Q: What are the target and the starting design?

A: The target is a pyridoxamine 5'-phosphate oxidase family protein from an Actinomycetes bacterium.

Target: MTDEPPNGHNFVELGVDECIALLASTDVGRLCVIDHGHPVAYPVNYRVVPDGRGNVALVLRTRADSMLDQPDTPAGFEIDSVDSLTETGWSVVLRGTLLRADGPTVPFWVRAWDPRPRLAGRDTWLYFVSTAISGRRLMDGVPEWAFSVHGYI

Starting binder, 93 residues: RRSKALASYLDSDDDDDDDDEDAFAKNFVNFFDGLSAYAILALVLKMTPEEVKIIKNFYKKNGKDFIEEILKKAESDKGFSPEEQKELVRKLQ

The two are predicted to dock like this:
Amino acid sequence: MTDEPPNGHNFVELGVDECIALLASTDVGRLCVIDHGHPVAYPVNYRVVPDGRGNVALVLRTRADSMLDQPDTPAGFEIDSVDSLTETGWSVVLRGTLLRADGPTVPFWVRAWDPRPRLAGRDTWLYFVSTAISGRRLMDGVPEWAFSVHGYI
Amino acid sequence: RRSKALASYLDSDDDDDDDDEDAFAKNFVNFFDGLSAYAILALVLKMTPEEVKIIKNFYKKNGKDFIEEILKKAESDKGFSPEEQKELVRKLQ
């Protein structure tokens, strides 16, 4: 079986530190929830917040009030960037739990970490606590070496 | 007065719930202690002076100086450049 990378491109798995740096680098992501039995993705303004319990956590601002019917909602979160000209990019995916930011188990300082959305009407504050984080980077062109020496994706 | 209440709460002599505050400050510090210097820089570049003050106060409650602790990480991080160190110090002061 050939392990040659795709013509001109390679994927690299990202460490947690780089995932956090990428989360810090942008301000809109896709909140993924089950809505009436179906997965739905909502773009939301967000910010990484230190939650004091060692987890990667996000504060979110959005328009959608009815997204949460339960106190603890299983959820996903995703960010990415793609440069079509260079065919490079990266993605970060989190799994976790979504709560209202004014919920009884959410630390009171979370609202001090305002995502500062640019669009009006983003008055619903949500808190996302991750349990898993992963990321990938798509590299431009055939790197001189890192890939054919070790053959990975 | 709510944003003032947050800052005052963290820096207050009024210890209504002292054990919870101490445990929380320790966990706050542990979050940052688990990150590389470059991840901390990425987070700090997006912070306001008020948010940086909150972090500094949590470190102070644990008997530590946030700037000193982060510079120790930066010195041990082989990929953290002198220019990145300057930017980190600039933002934290």

All structures and binding effects here are computed estimates, not measurements. The binder's first two helices lie against target F108, W109 and P50. Its third follows the target helix spanning D17 to S25, and its fourth reaches target R47 and W113.

Q: Binder F32, in helix 2, has no lasting target contact, while A42, in helix 3, rests on target A21. Would you expect F32D+A42E to loosen the hold?

A: Yes, the predicted hold loosens greatly, leaving no reliable pose. Glutamate may fit poorly against alanine, or aspartate may disrupt the binder's own packing.

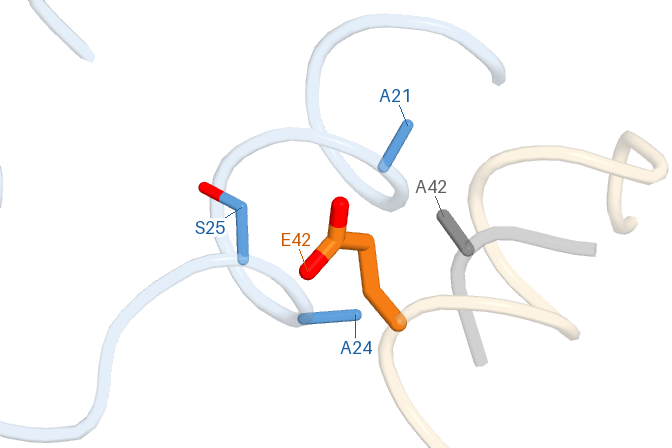
A42E near target A21, A24 and S25, with the old side chain gray, the new orange and target residues blue. Throughout, dashed lines are the polar contacts of just the one model drawn; the discussion ignores those that don't recur across predictions.

Q: Binder F31, in helix 2, leans on target P50. Which direction does binding move with F31L?

A: Downward, by prediction. Leucine still meets P50, but the pose shifts. Binder A42 gains target A24, while F28 loses target P50 and Y38 loses target A21. The larger ring may steady this arrangement.

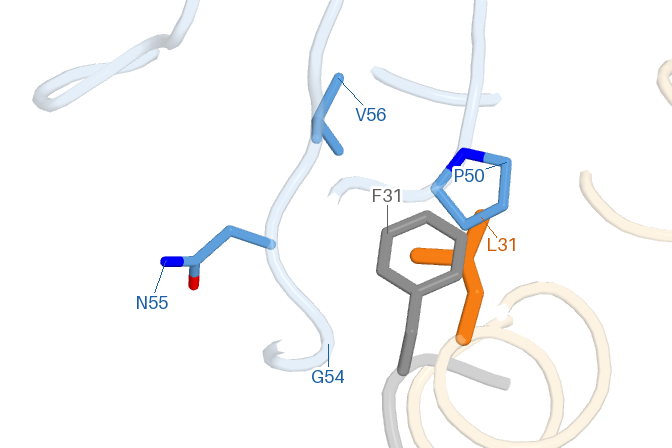
F31L beside target P50, N55 and V56.

Q: Binder M47, in a loop, touches target W113. Can you tell me how binding shifts, if at all, with M47V?

A: It is predicted to shift far downward, with no dependable pose. Short, branched valine probably cannot match methionine's flexible reach toward the ring.

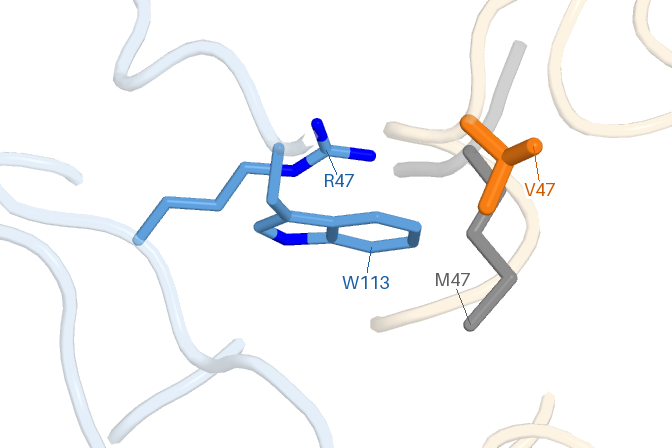
M47V with target R47 and W113.

Q: Neither binder F32 nor I54, in helix 4, consistently touches the target. Weaker or stronger with F32W+I54Q?

A: Weaker, as modelled. The pose moves, though neither replacement makes steady contact. The contacts don't explain the loss.

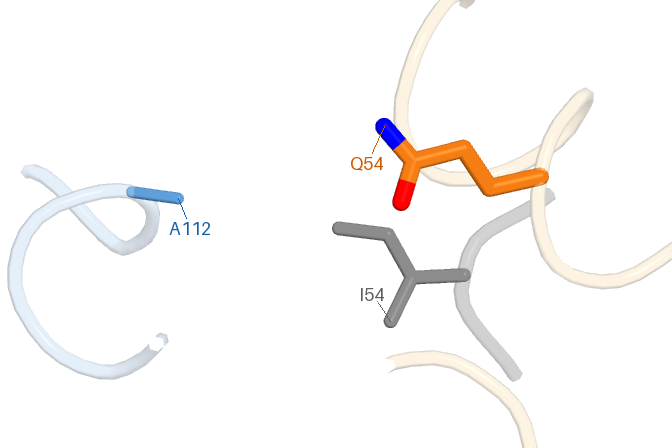
I54Q near target A112.

Q: Binder N27, in helix 2, only grazes target G52. Would you expect N27A to loosen the hold?

A: No, the predicted hold tightens, and this becomes the baseline. The binder resettles with A27 against target P50 and W109, while its L6 gains target A112 and its A23 gains target F108. A small, nonpolar, helix-friendly residue plausibly nestles between those rings better than an amide.

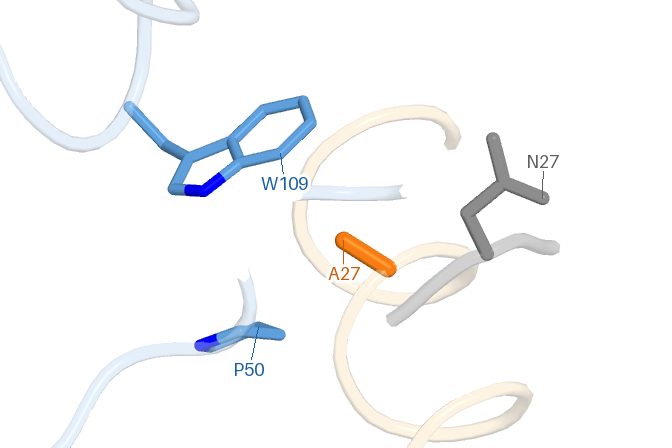
N27A with target P50 and W109, the old binder overlaid on the new pose.

Q: Binder loop residue S36 hydrogen-bonds through its backbone to target D17, and L43, in helix 3, contacts target A24 and V48. Which direction does binding move with S36I+L43F?

A: Steeply downward in the prediction, with no trustworthy pose. Isoleucine may suit the acidic neighbor poorly, or phenylalanine may crowd leucine's niche.

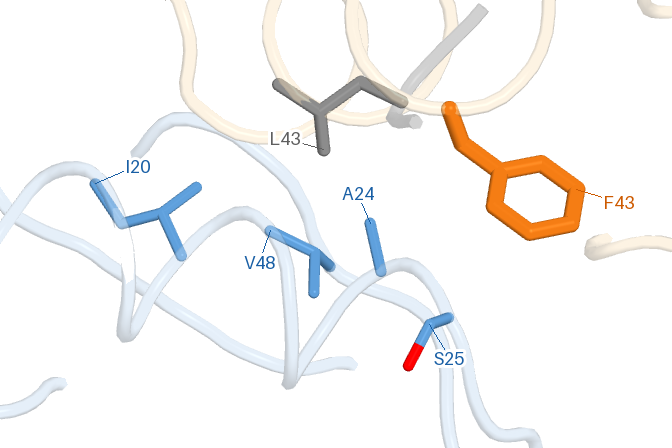
L43F among target I20, A24, S25 and V48, the mutant overlaid on the earlier pose.

Q: Binder P82, in helix 6, makes no regular target contact. How does binding shift, if at all, with P82E?

A: Predicted binding hardly shifts, so the baseline stays. Glutamate is likewise away from the interface.

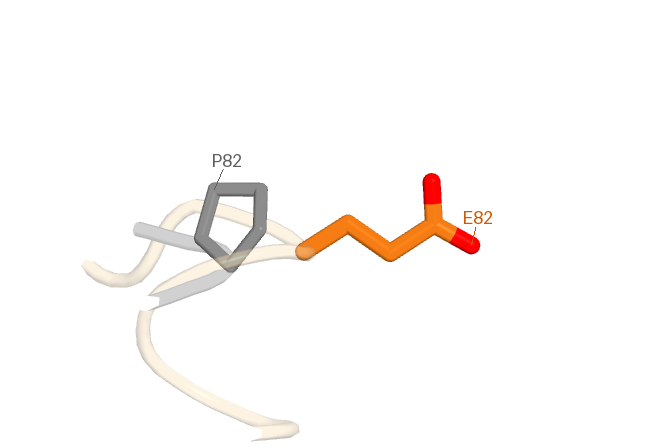
P82E, the old binder overlaid on the new pose, with no target residue close enough to draw.

Q: Binder L6, in helix 1, touches target A112 and W113, with a backbone hydrogen bond to A112. Weaker or stronger with L6F?

A: Neither, by prediction, and leucine stays. Phenylalanine keeps A112 and trades W113 and the hydrogen bond for target F108, apparently an even exchange.

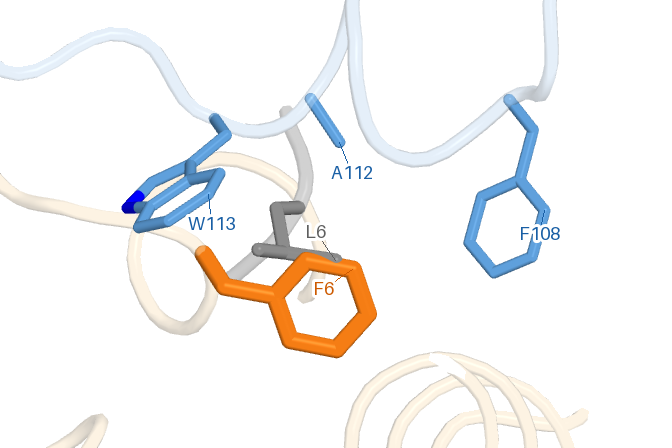
L6F against target F108, A112 and W113.

Q: Binder D20, in helix 2, lies against target F108. Would you expect D20S to loosen the hold?

A: Yes, it is predicted to loosen. Serine only brushes F108, probably being too small to cover the ring.

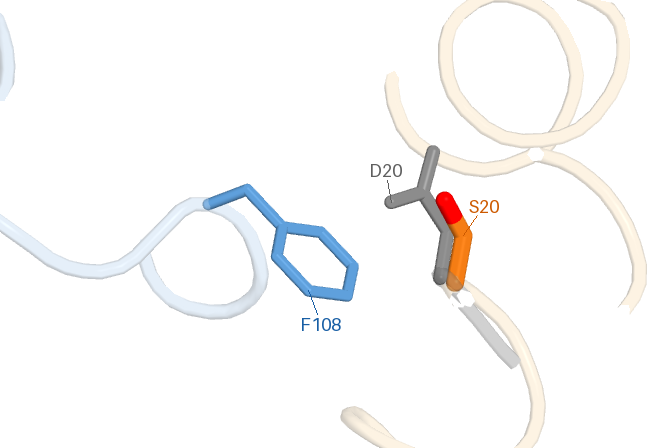
D20S beside target F108.

Q: Binder F31 now contacts target I20, P50 and V56, and A42 meets target A21. E51, in helix 4, touches target W113 and forms a salt bridge with target R47. Which direction does binding move with F31Y+A42F+E51N?

A: Far downward, as computed, and no pose is convincing. A buried hydroxyl, crowding at 42 or the lost charge pair could each be responsible.

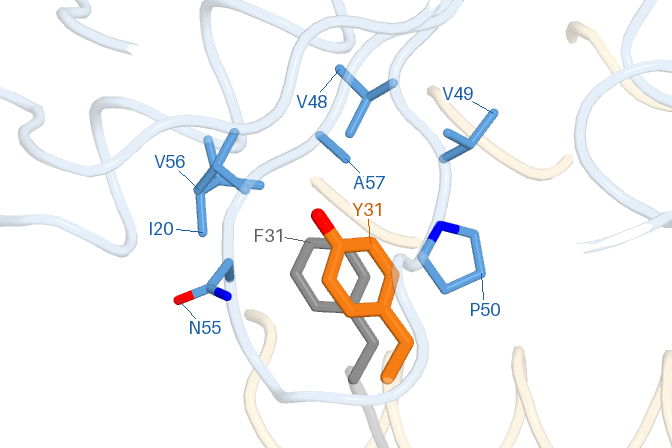
F31Y among target I20, V48, P50 and V56.

Q: How does binding shift, if at all, when D20W replaces the binder aspartate resting on target F108?

A: Predicted binding shifts upward, giving a new baseline. Tryptophan spans target F108, W109, A112 and W113. Binder A23 and F28 gain target W109 and E51 hydrogen-bonds to target W113, although L6 loses target A112 and F28 loses target W113. Taken with the serine result, this suggests the aromatic patch rewards broad coverage.

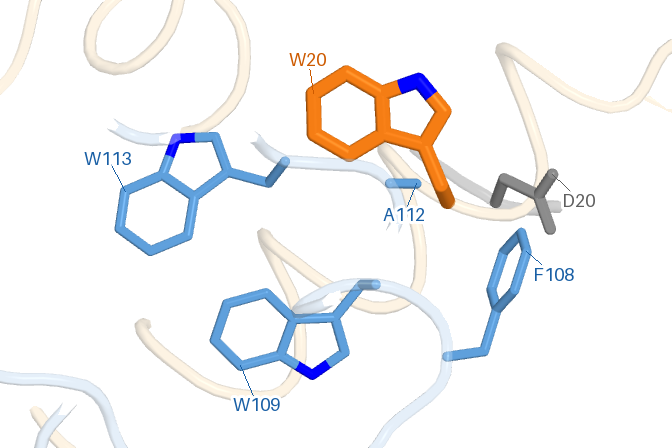
W20 from the D20W swap against target F108, W109, A112 and W113.

Q: Binder A27 sits on target P50 and W109, while E51 engages target R47 and W113. Weaker or stronger with A27S+E51F?

A: Much weaker, in the prediction. Serine keeps only P50. Phenylalanine reaches target W109, A112 and W113 but forfeits the salt bridge and hydrogen bond. Binder W20 loses both target tryptophans, and A23 loses target W109. The new ring may compete with W20, though serine's polarity could also contribute.

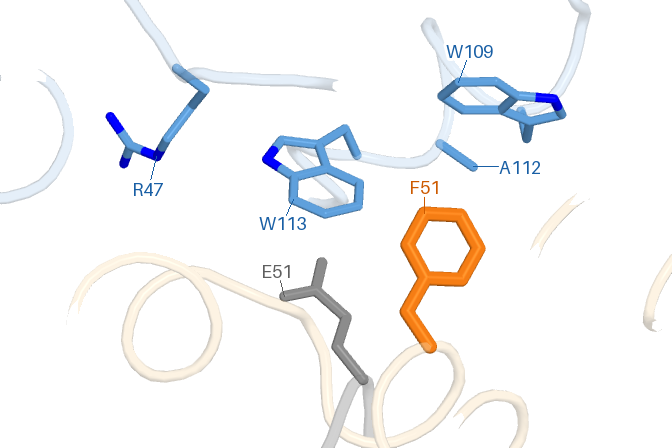
E51F with target R47, W109, A112 and W113.

Q: Binder F28, in helix 2, touches target V49, P50 and W109, and S36 hydrogen-bonds to target D17. Would you expect F28W+S36N to loosen the hold?

A: No, the modelled hold tightens, and both swaps join the baseline. Tryptophan keeps V49 and P50 but leaves W109. Asparagine retains the backbone bond and nestles against D17, which binder A39 now touches too. Either a broader ring on the target strand or a snugger fit around D17 could explain the gain.

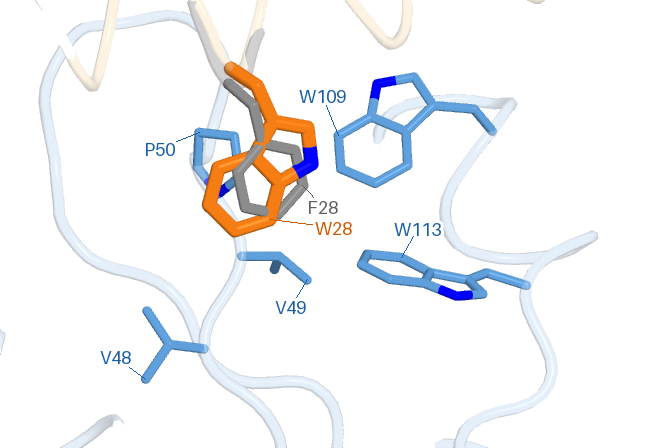
F28W near target V49, P50 and W109.

Q: Binder D19, in helix 2, skims target F108, Y38, in helix 3, rests on target A21, and P82 has no steady contact. Which direction does binding move with D19E+Y38K+P82K?

A: Upward, by prediction, and all three carry forward. The longer glutamate settles on F108, K38 only grazes A21, and K82 stays clear. Extra reach at 19 may help, as might added positive charge on an acidic binder, but no swap is isolated.

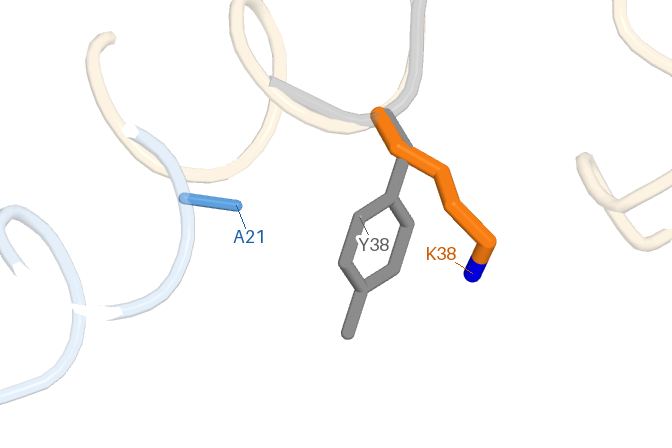
Y38K beside target A21.

Q: Binder F31 still contacts target I20, P50 and V56. How does binding shift, if at all, with F31L on this baseline?

A: Predicted binding stays about level, and phenylalanine remains. Leucine keeps P50 and V56 and exchanges I20 for target N55. This swap hurt earlier, so the intervening changes may have reduced reliance on the ring.

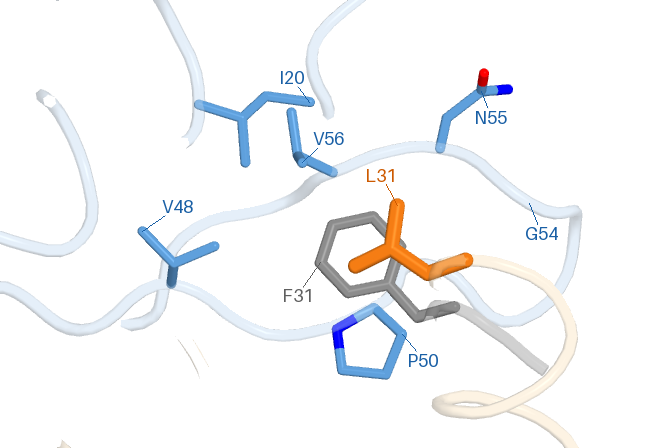
F31L among target I20, P50, N55 and V56.

Q: Binder loop residue L35 touches target I20, A42 meets target A21, and E51 pairs with target R47. Weaker or stronger with L35A+A42M+E51A?

A: Far weaker, as predicted, with no credible pose. The mutant removes a hydrophobic contact and a salt bridge while adding bulk at a close approach, and any of these might matter.

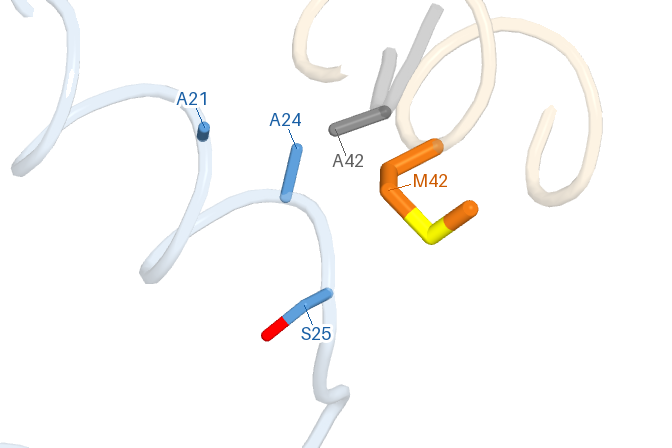
A42M near target A21, A24 and S25.

Q: Which design comes out best?

A: The one carrying D19E+D20W+N27A+F28W+S36N+Y38K+P82K, predicted to bind far better than the start, with a confidently modelled interface.

Final binder: RRSKALASYLDSDDDDDDEWEDAFAKAWVNFFDGLNAKAILALVLKMTPEEVKIIKNFYKKNGKDFIEEILKKAESDKGFSKEEQKELVRKLQ

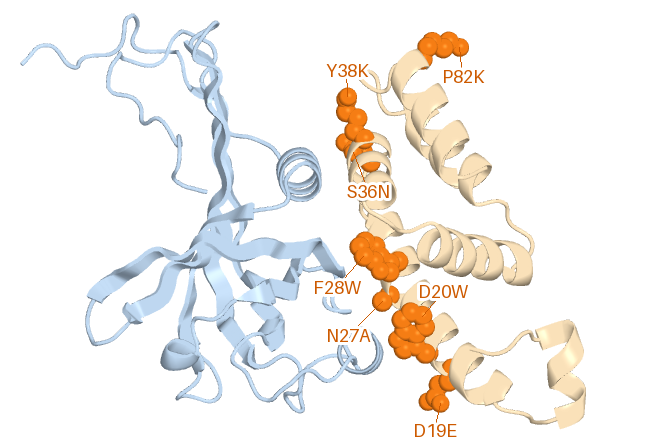
The final complex, with the target pale blue, the binder pale orange and side chains that differ from the start as orange spheres.

Q: What does this target want from a binder?

A: The predictions favor covering target F108, W109, A112 and W113 with a large aromatic at binder 20, flanked by E19, A23, F24 and a small nonpolar residue at 27. They favor hydrophobic side chains at binder 28 and 31 around target P50, and at 35 and 43 against target I20. Polar contacts complete the interface, with binder N36 on target D17, K46 on target D27 and E51 on target R47.

They disfavor serine at binder 20 and valine in place of M47. Enlarging A42 or replacing E51 also looks risky, since every such mutant is predicted to bind far worse, although each carries other swaps that could share the blame.